# Side-chain changes in a minibinder against LSm3

The target was U6 snRNA-associated Sm-like protein LSm3.

Target sequence: MADEVDQQQTTNTVEEPLDLIRLSLDERIYVKMRNDRELRGRLHAYDQHLNMILGDVEETVTTIEIDEETYEEIYKSTKRNIPMLFVRGDGVVLVAPPLRVG

Starting binder sequence: SIEELFDEAIEEAREEFKNNKEFADSLVESIEEIRRKVLAADEKGEPLPKMLLIRAKGKEGGKPIVRPAVINNPQSPEEAVEVTRDAIREFAQ

Every structure and every effect on binding described here came from computation, not experiment.

## Trial 1: Gln75 to Leu and Ala87 to Asn

The variant with Gln75 to Leu and Ala87 to Asn was compared with the parent sequence, here the starting binder, and its predicted binding was judged worse. Gln75 had rested against target Arg34, and Ala87, in the binder's third helix, against target Leu94. The variant could not be placed reliably on the target. A polar amide beside leucine or a hydrocarbon beside arginine could each have been unfavorable.

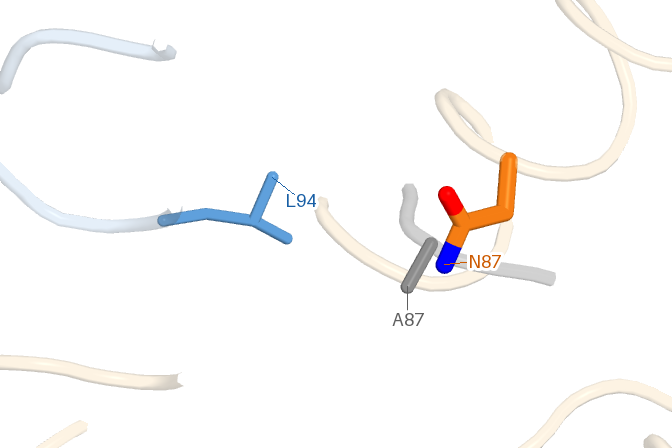
Ala87 to Asn beside target Leu94, with the old side chain gray, the new one orange and target residues blue. Here and below, any dashes link polar atoms that lie close in one sampled model; the discussion ignores those that don't recur across predictions.

## Trial 2: Glu79 to Lys and Phe91 to Tyr

Changing Glu79 to Lys and Phe91 to Tyr was expected to make binding much weaker than in the parent sequence. In the third helix, Glu79 had formed a salt bridge with target Arg34, and Phe91 had touched target Leu99. No dependable complex emerged. Lysine would replace attraction to the arginine with repulsion, although the added tyrosine hydroxyl may also have mattered.

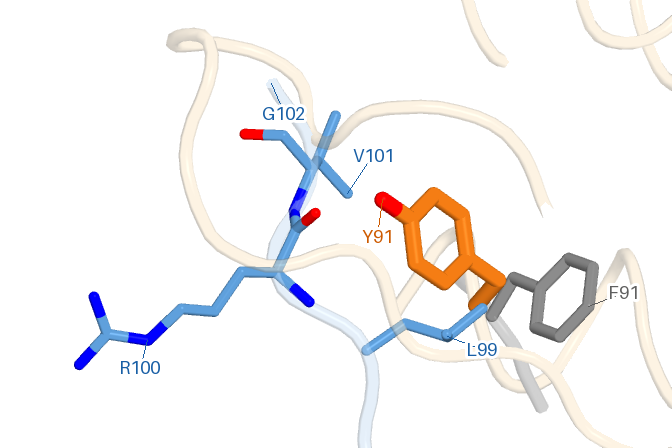
Phe91 to Tyr, overlaid on the parent's pose, near target Leu99, Arg100, Val101 and Gly102.

## Trial 3: Pro64 to Leu and Ile71 to Tyr

Versus the parent sequence, Pro64 to Leu with Ile71 to Tyr bound far worse in the model. Both positions lay on the binder's second strand, where Pro64 had made no consistent target contact and Ile71 had only grazed target Val93 and Leu94. The variant's binding mode was uncertain, and such sparse contacts did not explain the loss.

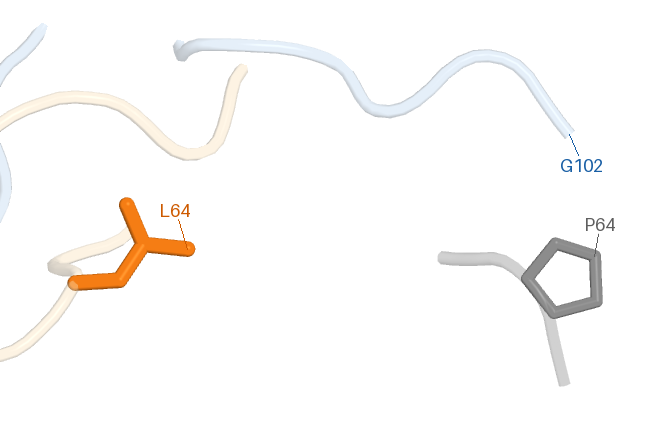
Pro64 to Leu, overlaid on the parent's pose, near target Gly102.

## Trial 4: Ile71 to Asp and Val83 to Tyr

Computationally, the binder carrying Ile71 to Asp and Val83 to Tyr compared very unfavorably with the parent sequence. Val83, in the third helix, had packed against target Val93 and Leu94, the pair that Ile71 skimmed. No reliable pose was found. A charge or a bulky ring may have been hard to accommodate at this nonpolar patch.

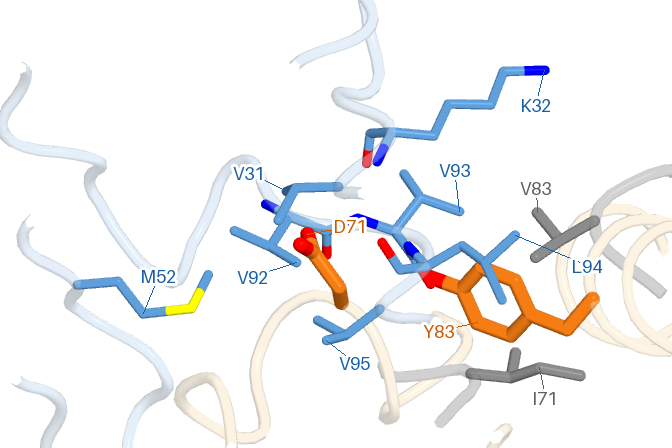
Ile71 to Asp and Val83 to Tyr, overlaid on the parent's pose, near target Lys32, Val93 and Leu94.

## Trial 5: Glu79 to Leu

The Glu79 to Leu variant was assessed against the parent sequence, and its computed binding was far worse. Leucine could not form the salt bridge to target Arg34, and the complex became uncertain. This single change suggested that the acid itself mattered, since removing it was costly even without reversing the charge.

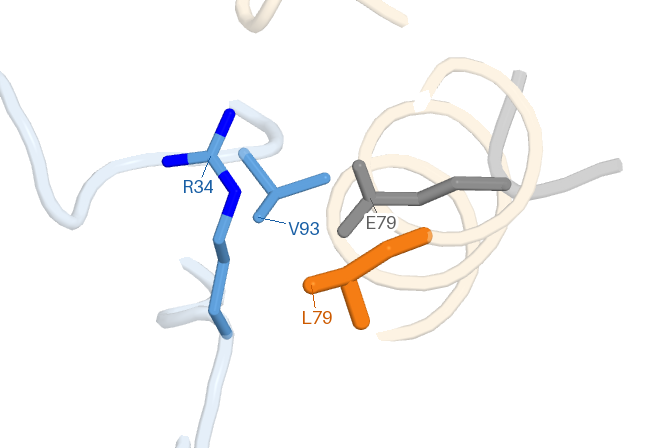
Glu79 to Leu, overlaid on the parent's pose, near target Arg34 and Val93.

## Trial 6: Asn72 to Phe

The Asn72 to Phe variant was predicted to bind far more tightly than the parent sequence. Asn72, on the second strand, had lain against target Leu50, Val92 and Val93 and made a hydrogen bond to the Val92 backbone. Phenylalanine gave up that bond but kept the packing and the main-chain hydrogen bond with target Val93, and also reached target Val95. Burying a ring among these aliphatic side chains probably outweighed the lost polar bond.

The pose also shifted. Binder Met51 replaced Lys50 and Leu52 against target Pro17, binder Ile65 and Arg67 met target Leu99, and Arg67 lost its salt bridge with target Glu27. This variant became the parent sequence.

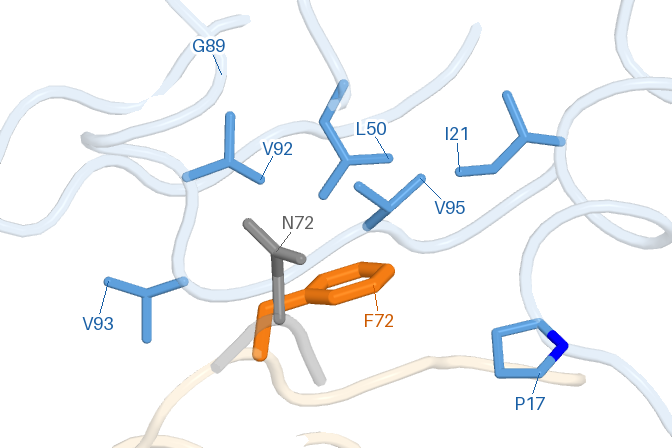
Asn72 to Phe among target Ile21, Leu50, Val92, Val93 and Val95.

## Trial 7: Glu79 to Trp and Glu90 to Met

Relative to the parent sequence, Glu79 to Trp with Glu90 to Met gave far worse predicted binding. Tryptophan lost the salt bridge to target Arg34 and merely brushed that residue and Val93. Further along the helix, methionine kept contact with target Tyr30 and added Leu94 and Ala96, but lost the salt bridge to target Arg40. The binder moved, and its Asn73 lost a backbone hydrogen bond to target Arg34. New nonpolar contacts apparently could not compensate for these losses.

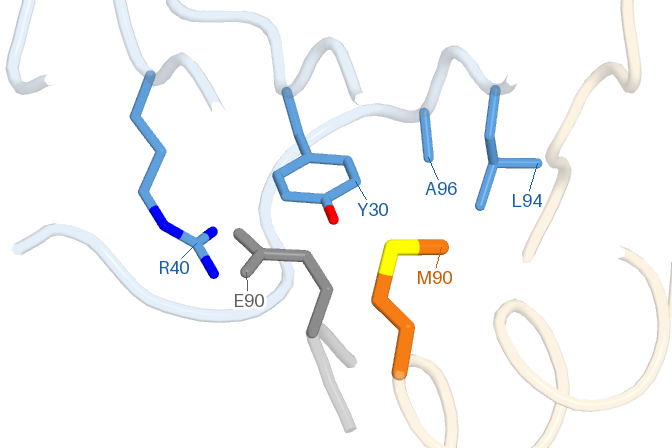
Glu90 to Met near target Tyr30, Arg40, Leu94 and Ala96.

## Trial 8: Lys63 to Leu and Pro68 to Asn

In the calculation, the binder with Lys63 to Leu and Pro68 to Asn bound more favorably than the parent sequence. On the second strand, Lys63 had lacked a stable partner, whereas leucine packed against target Val101. Asn68 kept proline's contact with target Leu20 but not that with Pro97. The added hydrophobic contact may have helped, as may a more regular strand without proline, but the two were not tested apart. Both changes were carried into the new parent sequence.

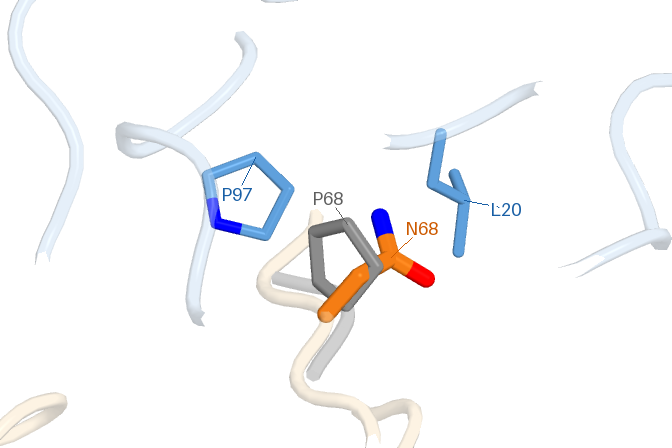
Pro68 to Asn near target Leu20 and Pro97.

## Trial 9: Val83 to Leu

The Val83 to Leu variant was weighed against the parent sequence, and its modelled binding was about equivalent. Valine had touched target Val93 and Leu94, while leucine touched only Val93. The longer side chain seemed tolerated without offering anything, and valine was retained.

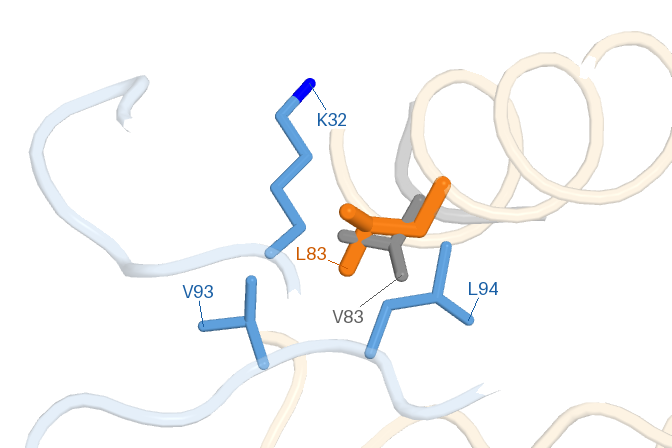
Val83 to Leu near target Lys32, Val93 and Leu94.

## Trial 10: Phe72 to Leu and Asp86 to Tyr

Phe72 to Leu with Asp86 to Tyr was expected to bind about as well as the parent sequence. In this parent, Phe72 contacted target Ile21, Leu50 and Val95. Leucine contacted target Leu50, Val92 and Val93 and preserved the main-chain bond to Val93. In the third helix, Tyr86 exchanged a salt bridge with target Lys32 for packing against Lys32 and Glu38. Position 72 thus appeared to need hydrophobic bulk more than aromaticity, unless the two changes offset each other. Neither was kept.

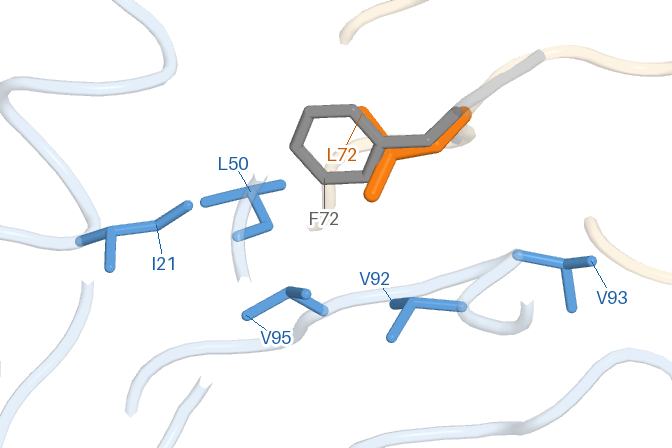
Phe72 to Leu among target Ile21, Leu50, Val92, Val93 and Val95.

## Trial 11: Pro64 to Ala and Arg67 to Thr

Against the parent sequence, Pro64 to Ala with Arg67 to Thr was computed to bind far worse. Pro64 had by now settled against target Gly102, and alanine kept its main-chain hydrogen bond but lost the packing. Thr67 still touched target Leu99, as arginine had, but binder Ile65 no longer did. This stretch of strand may have loosened, although the modest contact changes did not fully explain so large an effect.

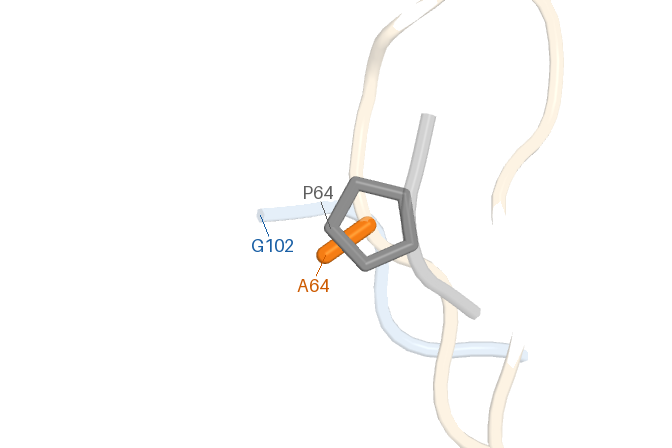
Pro64 to Ala beside target Gly102.

## Trial 12: Val70 to Asn and Glu90 to Ala

As modelled, the binder carrying Val70 to Asn and Glu90 to Ala bound much less favorably than the parent sequence. Val70, on the second strand, had packed against target Pro17 and paired its backbone with target Val95. Glu90 had engaged target Tyr30 and Arg40. The variant had no trustworthy pose, and either an amide in nonpolar surroundings or the missing salt bridge could have been responsible.

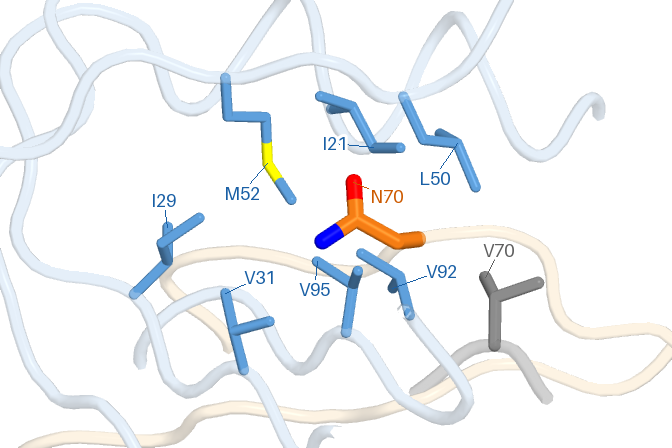
Val70 to Asn, overlaid on the parent's pose, near target Ile21, Leu50, Met52 and Val95.

## Trial 13: Val70 to Thr

The Val70 to Thr variant was set against the parent sequence, and its predicted binding was judged far worse. The parent's contacts with target Pro17 and Val95 gave way to an uncertain pose. Threonine has nearly the shape of valine, with a hydroxyl replacing one methyl group, so the likely cost was burying a polar group without a partner.

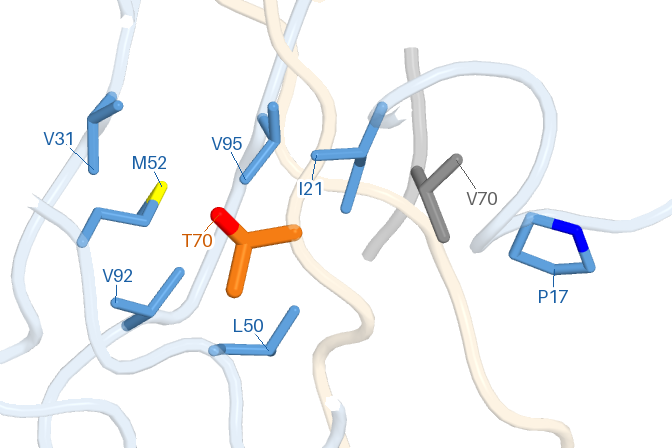
Val70 to Thr, overlaid on the parent's pose, near target Pro17, Ile21 and Val95.

## Trial 14: Met51 to Leu

The Met51 to Leu variant was predicted to bind roughly as tightly as the parent sequence. Both side chains reached from the binder's first strand to target Pro17, which apparently accepted either nonpolar shape. Methionine stayed.

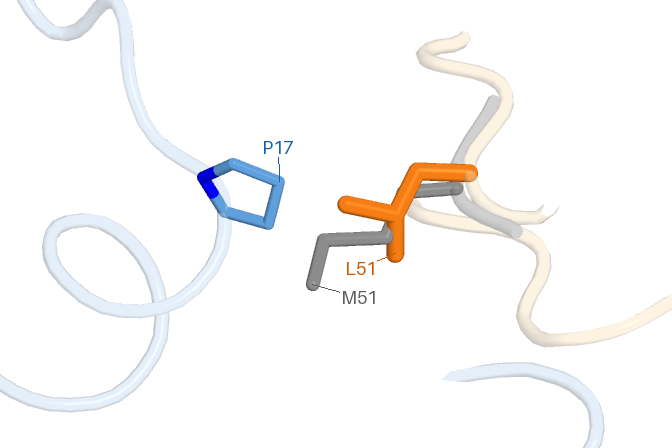
Met51 to Leu beside target Pro17.

## Trial 15: Arg55 to Lys and Val70 to Ile

Versus the parent sequence, Arg55 to Lys with Val70 to Ile bound about equally well in the prediction. On the first strand, lysine did not sustain arginine's salt bridge with target Glu15. Ile70 kept valine's contacts with target Pro17 and Val95 and added Leu20. Its tolerance fitted a need for a nonpolar residue at position 70, though a gain there might have masked a loss at position 55. The parent sequence was unchanged.

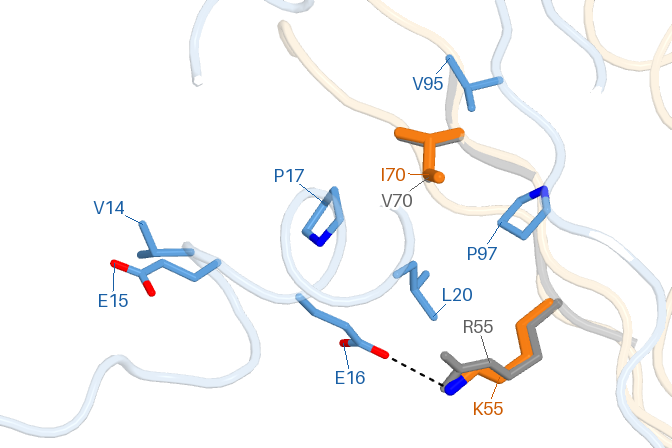
Arg55 to Lys and Val70 to Ile near target Glu15, Pro17, Leu20 and Val95.

## Trial 16: Glu90 to Tyr

Computationally, the binder carrying Glu90 to Tyr bound less favorably than the parent sequence. Tyrosine kept contact with target Tyr30, reached Ala96 and Leu99, and hydrogen-bonded to the backbone of target Pro97, but lost the salt bridge to Arg40. Binder Ile65 also left target Leu99, and binder Val66 lost its main-chain bond with target Arg100. The ring seemed to gain its contacts at the expense of both the ion pair and the neighboring strand.

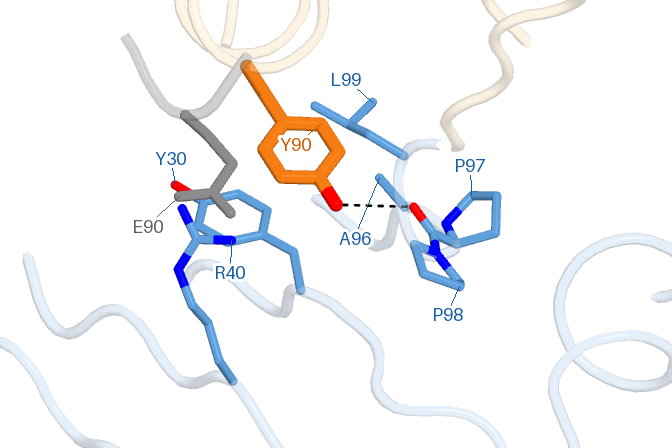
Glu90 to Tyr near target Tyr30, Arg40, Ala96, Pro97 and Leu99.

## Trial 17: Val83 to Ala

The Val83 to Ala variant was compared with the parent sequence, and its computed binding was about the same. Alanine only grazed target Val93 and Leu94, but binder Glu79 gained packing against the former and Ala69 against the latter. These neighbors may have compensated for the smaller side chain. The change was not adopted.

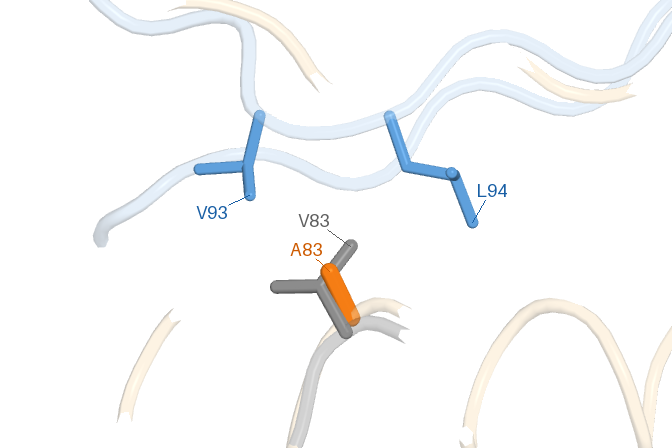
Val83 to Ala near target Val93 and Leu94.

## The resulting design

The best design came from trial 8 and differed from the start by Lys63 to Leu, Pro68 to Asn and Asn72 to Phe. It was predicted to bind far better than the starting binder, with a confidently modelled interface.

Final binder sequence: SIEELFDEAIEEAREEFKNNKEFADSLVESIEEIRRKVLAADEKGEPLPKMLLIRAKGKEGGLPIVRNAVIFNPQSPEEAVEVTRDAIREFAQ

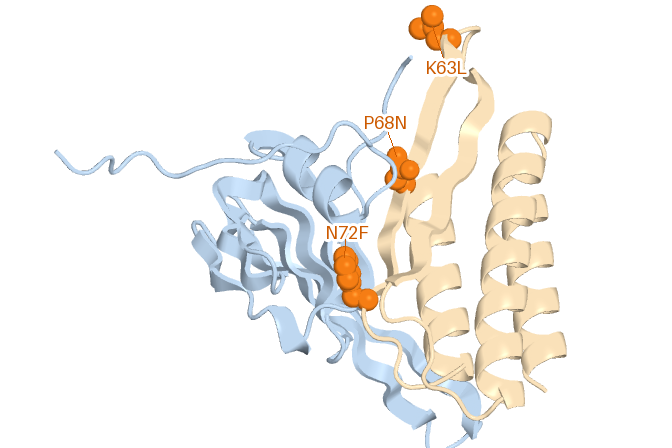
The final complex, with the target pale blue, the binder pale orange and the side chains that differ from the start as orange spheres.

## What LSm3 asked of a binder

The predictions favored a binder strand running along the target's C-terminal segment, with main-chain hydrogen bonds from binder positions 64, 66, 70 and 72 to target Gly102, Arg100, Val95 and Val93. Position 72 did best with a large hydrophobic side chain, phenylalanine or possibly leucine, against target Leu50 and its neighbors. Position 70 suited valine or isoleucine, and even one hydroxyl there was heavily penalized. Leu63 and Asn68 were favored as a pair, while every variant replacing Pro64 or Ile71 fared poorly, always alongside another change.

On the third helix, the predictions favored glutamates at positions 79 and 90, opposite target Arg34 and Arg40. The evidence was strongest at position 79, but every replacement of either accompanied weaker modelled binding. Positions 51 and 83 were more forgiving, accepting the aliphatic alternatives tried singly. The main things to avoid were polar groups in the hydrophobic patch around position 70 and trading either arginine's salt bridge for extra packing.